# Side-chain replacements in a minibinder for a bacterial pyrroline-5-carboxylate reductase domain-containing protein

The target was a bacterial protein containing a pyrroline-5-carboxylate reductase catalytic N-terminal domain. Its binding site was formed by helices and loops that presented both aromatic side chains and exposed backbone.

Target sequence (possibly a single domain): MSSSTIAILGNGNVGTALAKGFAARGDRVVFGSRDTGGEKIRAALAAVPGSTAASLVDAARQADSAVIALPWASLKAALTPALADALAGKTVIDAVNPVDFSSGQPVLALGFTDSAGETAQRLLPRSLVVKAFNIITASHMVQPKLPDGEPDMFIAGNDAGAKAEVAAILRSFGWRSAIDLGGIEQARLLEPLAMIWIRYGFGNNHWTHGFSLLNRKPA

Starting sequence of the 94-residue minibinder: MDLEKLLERDDASLEPVELKDLKGSGYEILREKRKGDFLFLVVRYRGKIKLVVAKELEDGTYRVALVRRVESPDEVTPSTIPALSAELAYSEAY

A model of the two together, with the target as the first chain:
């Protein structure tokens, strides 16, 4: 039974939900925050007993792997060269959806020939970025049991070892599958899939839905 | 904690602060609008104009989601409310 240290870069609902999952399997959680004394980080720490908080860079330095659970608007400012150095050689889970709300409707901020996953990989060129978790509500990222079925999770990334590590995390969180779409450029497909999830959520005022791949080929 | 204490702050942080109501002394409500579960208040506090966004909870109390300084009530436009509402609703799920 191994124990790891996980940096959670972001203290919103996604970061907190994933932090609970890591803590429940015995990992040490360090939240990375720009304001380690703020009320939002205090709420995250209270929700995850045994967790600590540090700057983004210090959390990353302590960690064996990391999760990016920051808003899209914050991503480029947060992924500094110092943070990239601290994450060198490490698996980094990218949960970011590049959604722009400025028009009053959620739309993708970029797509077709680029993605938030690729943006994170370019900003962290020595890290092993894996897109995951981006297509379901935060509260179902761990123990994804929905009333009428179990959803599937899709992942993308350039490193096979890092994807195997993320697949193991997904299994430990209760996911029945981790469907590998290929390289990080496949985030160009996963981020629009998240927009379908978002579009349904807004159109129906219902956020506890997910996707299943029917008749999936067994591993 | 009450709304007046939150109005002292200048940052745009979310605060998990539940308030019984959003009335008090020491500030003036200049504009009030609802969108979904969110209440948008433009207030004047000690010469500053601030936007307060709060989610109404099932028990009739409010959870303050945003406090942000603006230069005038006119910065809170008809298009600002839908954009902020969408972003805040998304952040509740994600």
């Amino acid at each position: 039974m191994s124990s790891s240290t996980i940096a959670i870069l972001g203290n919103g609902n996604v970061g907190t939900a994933l932090a609970k999952g890591f803590a429940a399997r015995g990992d040490r959680v360090v939240f990375g925050s720009r304001d380690t004394g703020g009320e939002k980080i205090r709420a995250a720490l209270a929700a995850v007993p045994g967790s600590t908080a540090a700057s983004l860079v210090d959390a990353a330095r302590q960690a064996d792997s990391a999760v990016i659970a920051l808003p899209w608007a914050s991503l480029k400012a947060a992924l500094t060269p110092a943070l990239a150095d601290a994450l060198a050689g490490k698996t980094v889970i990218d949960a970011v959806n590049p959604v722009d709300f400025s028009s009053g409707q959620p739309v993708l901020a970029l797509g077709f020939t680029d993605s938030a996953g690729e943006t994170a990989q370019r900003l962290l060129p020595r890290s092993l970025v894996v897109k995951a978790f981006n297509i379901i509500t935060a509260s179902h990222m761990v123990q994804p049991k929905l009333p009428d079925g179990e959803p599937d999770m899709f992942i993308a990334g350039n490193d096979a070892g890092a994807k195997a590590e993320v697949a193991a995390i997904l299994r430990s969180f209760g996911w029945r599958s981790a469907i590998d779409l290929g390289g990080i450029e496949q985030a160009r497909l996963l981020e629009p899939l998240a927009m379908i999830w978002i579009r349904y959520g807004f159109g129906n005022n219902h956020w506890t839905h997910g996707f299943s791949l029917l008749n999936r080929k067994p591993a | 904690m009450d709304l007046e204490k939150l109005l002292e702050r200048d940052d745009a942080s979310l605060e998990p602060v539940e308030l019984k109501d959003l009335k008090g002394s020491g500030y003036e409500i200049l504009r009030e609008k609802r969108k979904g579960d969110f209440l948008f208040l433009v207030v004047r506090y000690r010469g500053k104009i601030k936007l307060v966004v709060a989610k109404e909870l099932e028990d009739g109390t409010y959870r303050v989601a945003l406090v942000r300084r603006v230069e005038s009530p006119d910065e809170v436009t008809p298009s600002t409310i839908p954009a902020l509402s969408a972003e805040l609703a998304y952040s509740e799920a994600y």

Initially, the binder's third helix lay against target Phe101 and Phe202, and its terminal Tyr94 sat among target Val14, Asn134, Met141 and Trp197. All structures and changes in binding were computed, and none was checked by experiment. Each mutant was made from, and compared with, the best design up to that point, called the working design.

## Ala86Ile

Ala86Ile was predicted to weaken binding. The alanine, in the third helix, had rested against target Phe101 and Phe202, and the mutant could not be placed reliably on the target. A branched side chain may have been too bulky beside these rings.

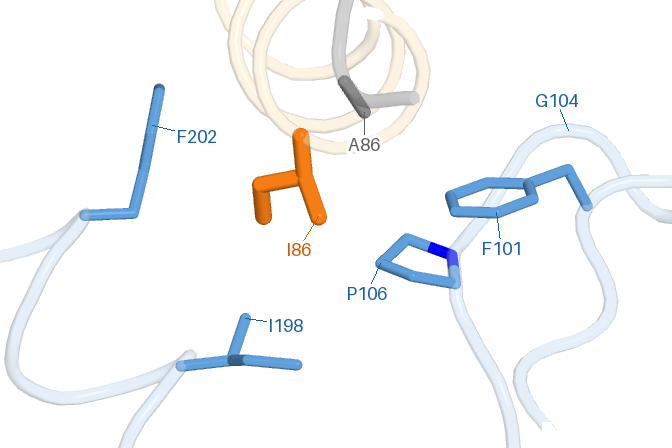
Ala86Ile near target Phe101, Ile198 and Phe202, with the old side chain gray, the new one orange and target residues blue. Throughout, dashed lines are the polar contacts of just the one model drawn; a bond that most other predictions lack is treated as absent in the text.

## Leu14Asn + Pro82Arg + Ala89Ile

With Leu14Asn + Pro82Arg + Ala89Ile, the modelled interface improved greatly, and this mutant became the working design. In the third helix, Ile89 kept the alanine's contact with target Phe202 and also reached Trp207. Before and after, binder loop position 14 had no persistent contact and position 82 only grazed target Gly104. Better hydrophobic packing at position 89 was a plausible explanation, but no replacement was tested alone.

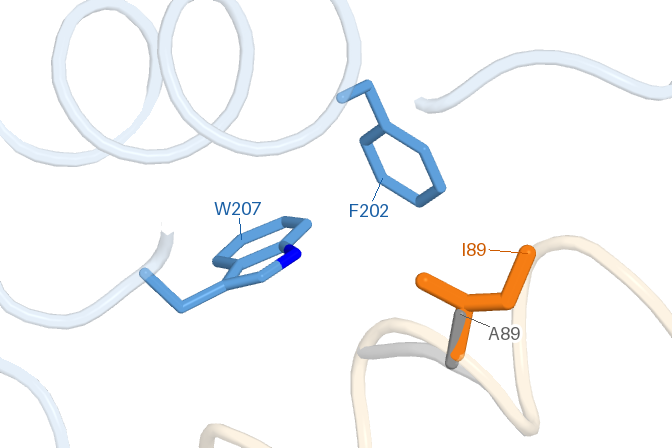
Ala89Ile beside target Phe202 and Trp207.

## Ile89Phe

Ile89Phe came out behind in the prediction. The phenylalanine still touched target Trp207 but exchanged Phe202 for Trp197, and the binder sat differently. The rigid ring probably did not fit the space that isoleucine had occupied.

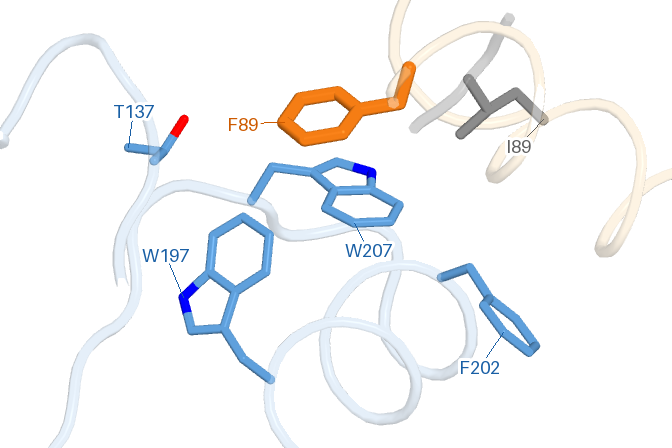
Ile89Phe with target Trp197, Phe202 and Trp207.

## Ser13Tyr + Tyr90Leu + Tyr94Gly

Ser13Tyr + Tyr90Leu + Tyr94Gly was predicted to be strongly deleterious, and no dependable complex emerged. Binder Tyr90 had hydrogen-bonded to target Asn97 and lain against Phe101 and Ile198. Binder Tyr94 had occupied its pocket and bonded to the backbone of target Ala95, whereas loop residue Ser13 had merely brushed target Lys40. Removing the tyrosines' rings and hydroxyls was the likely cause, although the individual effects were unresolved.

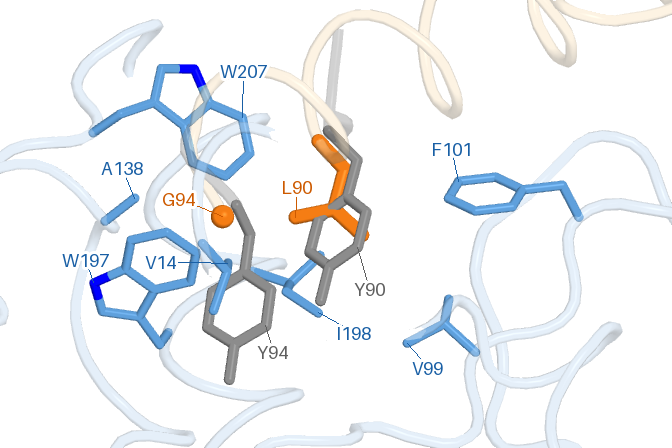
Tyr90Leu and Tyr94Gly among target Val14, Phe101, Trp197 and Ile198.

## Glu15Lys

Glu15Lys was predicted to strengthen binding substantially and was carried into the working design. The glutamate, in a binder loop, had placed a negative charge near target Glu39, whereas lysine formed a salt bridge with it. In the binder's first helix, Leu6 gained contact with target Glu39, and Arg9 with target Gly37 and Gly38. Turning repulsion into attraction apparently helped this region settle against the target.

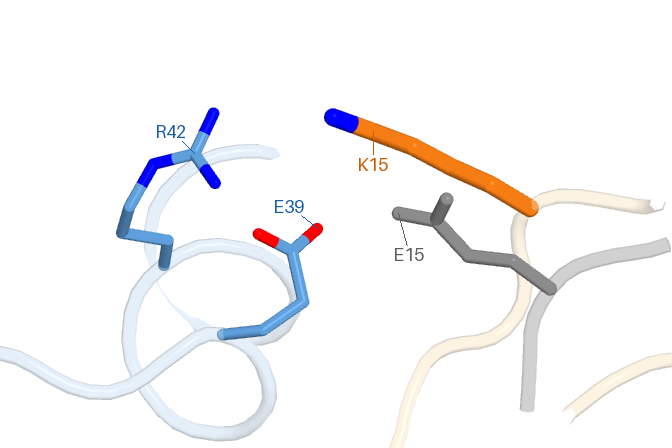
Glu15Lys near target Glu39 and Arg42.

## Ala83Leu

The modelled interface deteriorated sharply with Ala83Leu. In the third helix, alanine had touched target Ser102, but leucine met Gly104 and Gln105 as the binder shifted. Despite new contacts elsewhere, binder Arg9 lost its salt bridge to target Asp35, and Leu6 left target Glu39. The extra bulk seemed to displace the binder.

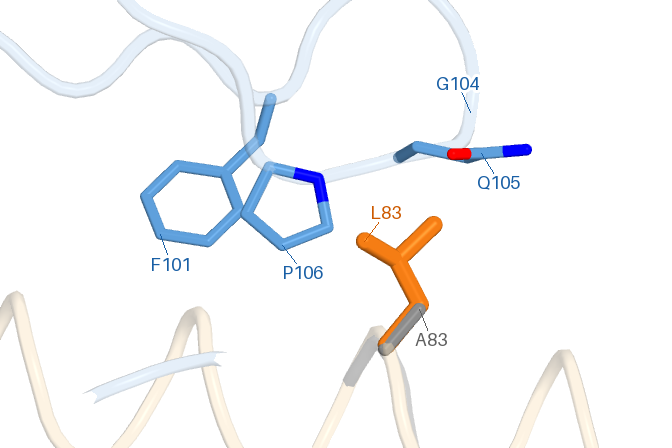
Ala83Leu near target Phe101, Gly104 and Gln105, with the old binder superposed on the new pose.

## Ile89Tyr

Ile89Tyr was predicted to be very harmful. Tyrosine hydrogen-bonded to target Thr137 and contacted Trp197 and Trp207, but gave up Phe202 in an altered binding arrangement. As with phenylalanine, a ring appeared too large here, and the added bond did not compensate.

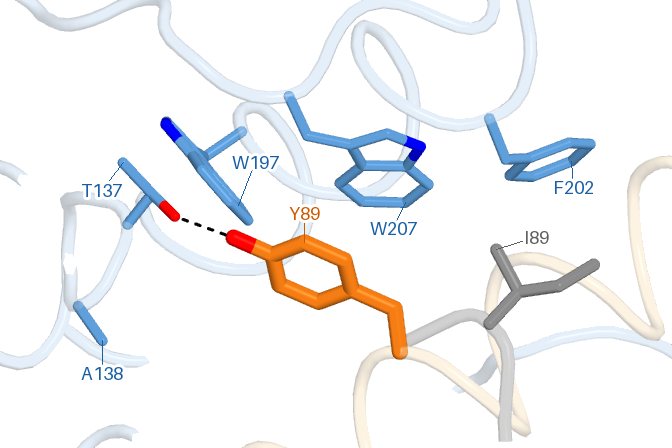
Ile89Tyr with target Thr137, Trp197, Phe202 and Trp207.

## Ile89Phe in the presence of Lys15

Ile89Phe, repeated on the working design containing Lys15, fell far behind in the prediction. The ring again contacted target Trp197 and Trp207, lost Phe202 and accompanied a change of pose, suggesting that the loop lysine could not offset a poor fit in the helix.

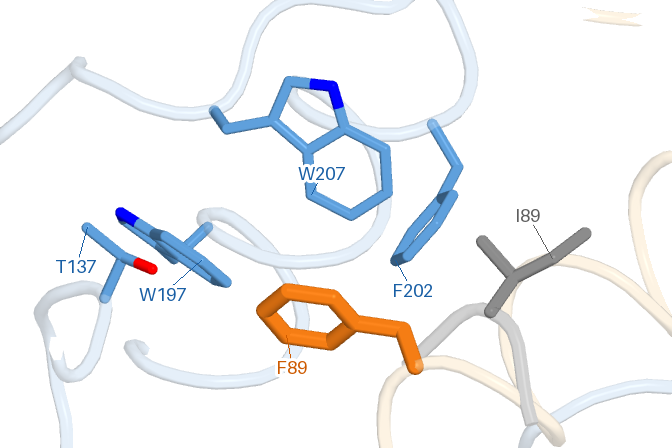
Ile89Phe among target Thr137, Trp197, Phe202 and Trp207.

## Arg9Leu + Ile89Val + Tyr94Leu

Arg9Leu + Ile89Val + Tyr94Leu was predicted to weaken binding greatly. Binder Leu9 lacked the arginine's salt bridge to target Asp35 and its contacts with Gly37 and Gly38. Binder Leu94 touched target Val14 and made a main-chain hydrogen bond with Ala138, but lost the remaining pocket contacts, including bonds to the Ala95 and Phe133 backbone. Binder Val89 retained the isoleucine's partners, so positions 9 and 94 were the likelier sources of harm.

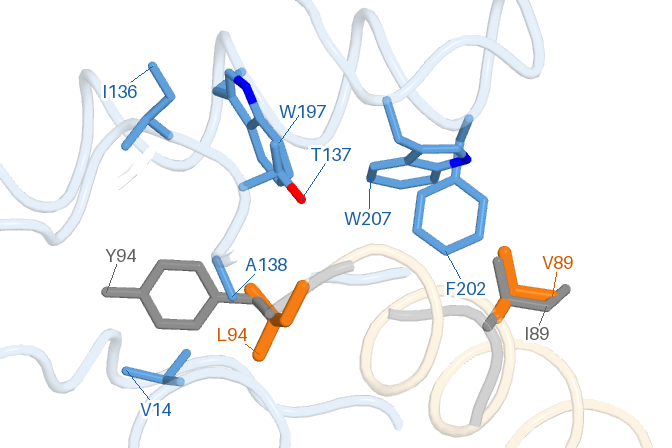
Tyr94Leu and Ile89Val near target Val14, Ala138, Phe202 and Trp207.

## Lys15Ile

Lys15Ile was predicted to be highly deleterious. Isoleucine lost the salt bridge to target Glu39 and found no lasting partner. Binder Arg9 paired with that glutamate but no longer lay against target Gly37 and Gly38. Together with Glu15Lys, this suggested that the positive charge itself mattered, beyond relief of repulsion.

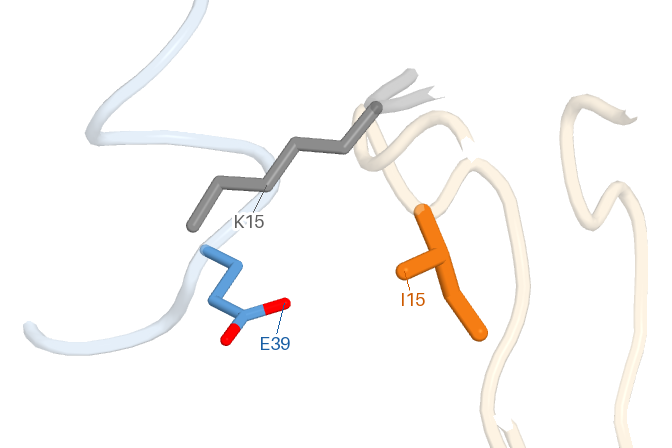
Lys15Ile and target Glu39, with the old binder superposed on the new pose.

## Arg9Pro + Glu87His + Glu92Lys

With Arg9Pro + Glu87His + Glu92Lys, the modelled interface deteriorated markedly. Proline lost the arginine's contacts, and binder Asp11 and Ala12 lost contacts with target Lys40. In the third helix, His87 still touched target Phe101, and Lys92 kept the main-chain bond to target Asn13. Disruption around position 9, where proline could also distort the helix, was plausible but not isolated.

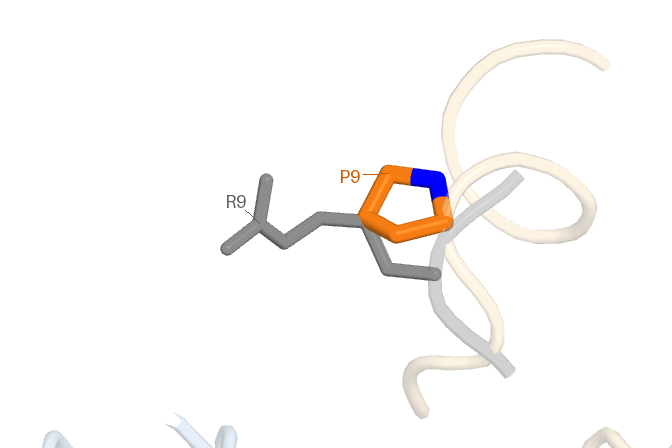
Arg9Pro, with the old binder superposed on the new pose and no target residue near enough to draw.

## Arg9Met + Ala12Phe + Tyr94Ser

The prediction put Arg9Met + Ala12Phe + Tyr94Ser far behind. Methionine made no stable contact, while binder Phe12 touched target Lys40 as alanine had. Serine lost the tyrosine's pocket contacts and took over the main-chain bond to target Ala138 from binder Ala93. Positions 9 and 94 were again implicated, though not separated.

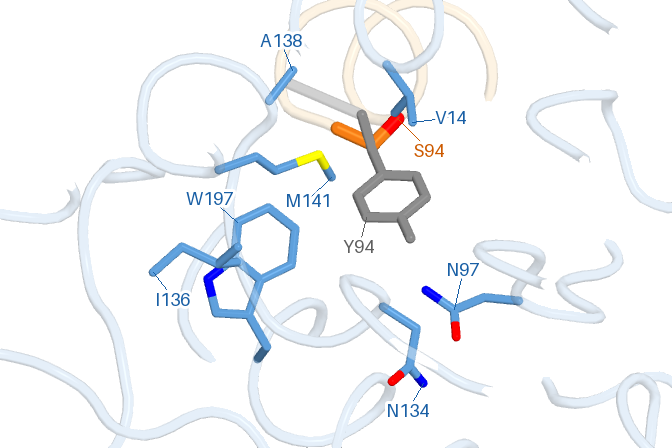
Tyr94Ser among target Val14, Asn134, Ala138, Met141 and Trp197.

## Asp11Phe

Asp11Phe was predicted to weaken binding severely. Although close to the like-charged target Asp35, this loop aspartate had nestled against target Gly38 and Glu39 and hydrogen-bonded to the Glu39 and Lys40 backbone. Phenylalanine kept none of these contacts, and the binder shifted, separating its Arg9 from target Asp35. The aspartate's backbone bonds probably outweighed its charge penalty.

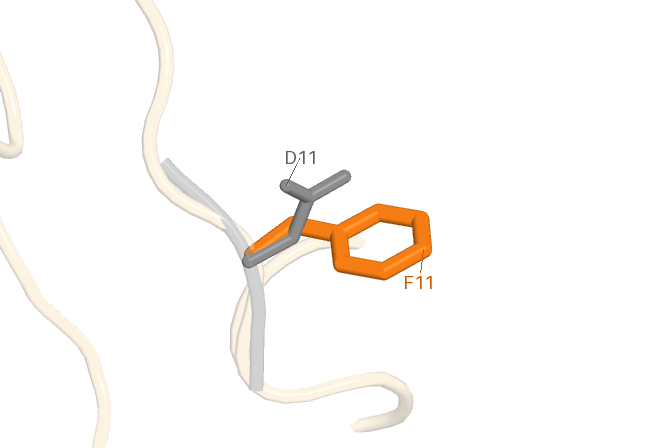
Asp11Phe, with the old binder superposed on the new pose and no target residue within drawing range.

## Glu87Asp

Glu87Asp was predicted to be very harmful. Both side chains touched target Phe101 from the third helix, yet the mutant adopted another pose. The local contacts did not explain so large an effect.

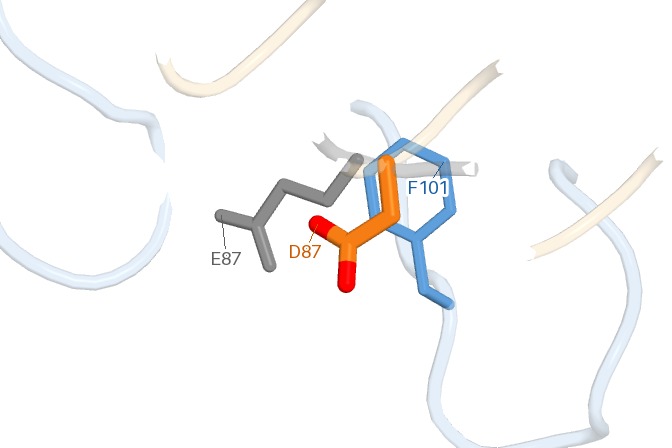
Glu87Asp beside target Phe101.

## Asp11Tyr + Glu87His + Ala93Asn

Asp11Tyr + Glu87His + Ala93Asn came out far behind in the prediction, with no reliable placement. Binder Ala93 had lain against target Trp207 while its backbone bonded to Thr137 and Ala138. Asparagine may have crowded this spot, but the loss of binder Asp11 or Glu87 could also have been responsible.

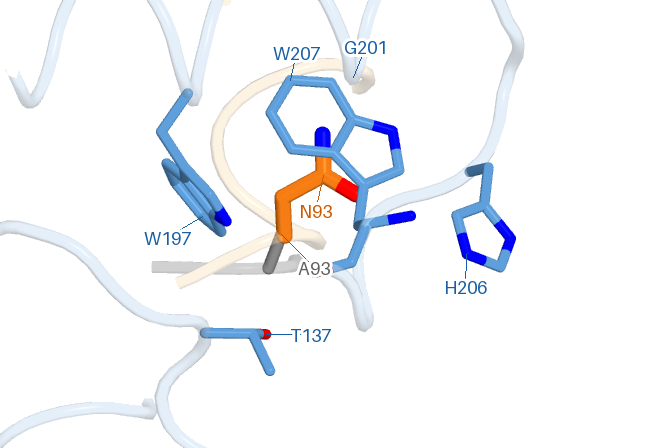
Ala93Asn near target Thr137, Trp197 and Trp207, with the mutant superposed on the earlier design's pose.

## Ala93Ser

Ala93Ser was predicted to be strongly deleterious and left the binder's position uncertain. Serine could in principle make the same backbone bonds as alanine, so its hydroxyl was perhaps poorly tolerated against target Trp207.

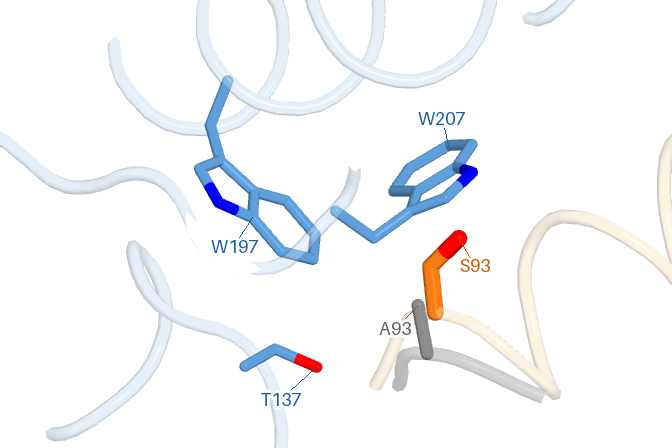
Ala93Ser beside target Thr137, Trp197 and Trp207, with the mutant superposed on the earlier design's pose.

## Arg82Lys

Arg82Lys was predicted to be neutral and was not retained. Lysine rested against target Gly104, which arginine had only grazed. Either long, basic side chain appeared acceptable at this edge of the interface.

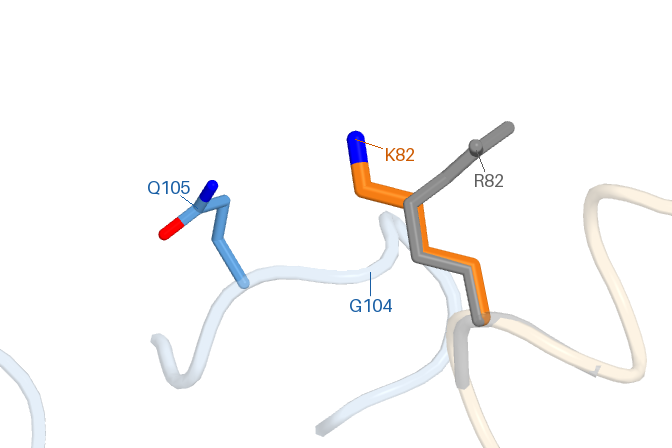
Arg82Lys near target Gly104 and Gln105.

## Final design: Leu14Asn + Glu15Lys + Pro82Arg + Ala89Ile

The best design carried these four replacements. Its interface was modelled with confidence, and it came out far ahead of the starting design in the prediction.

Final sequence: MDLEKLLERDDASNKPVELKDLKGSGYEILREKRKGDFLFLVVRYRGKIKLVVAKELEDGTYRVALVRRVESPDEVTPSTIRALSAELIYSEAY

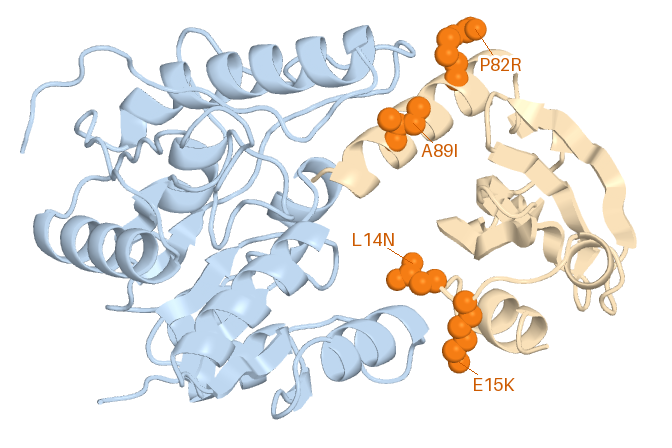
The final complex, with the target pale blue, the binder pale orange and side chains that differ from the start as orange spheres.

The predictions favored a binder that engaged two regions of the target. At the aromatic surface, they favored alanine at binder positions 83, 86 and 93, glutamate at 87, and a branched aliphatic isoleucine at 89 against target Phe202 and Trp207. Binder tyrosines 90 and 94 combined ring packing with hydrogen bonds, although they were replaced only in combinations. Along target Asp35 to Lys40, the predictions favored basic binder residues at 15 and probably 9 for salt bridges, with aspartate at 11 to bond to the backbone. They disfavored added bulk at 83 and 86, aromatic rings at 11 and 89, a shorter acid at 87, a polar side chain at 93, and an acidic or hydrophobic residue at 15.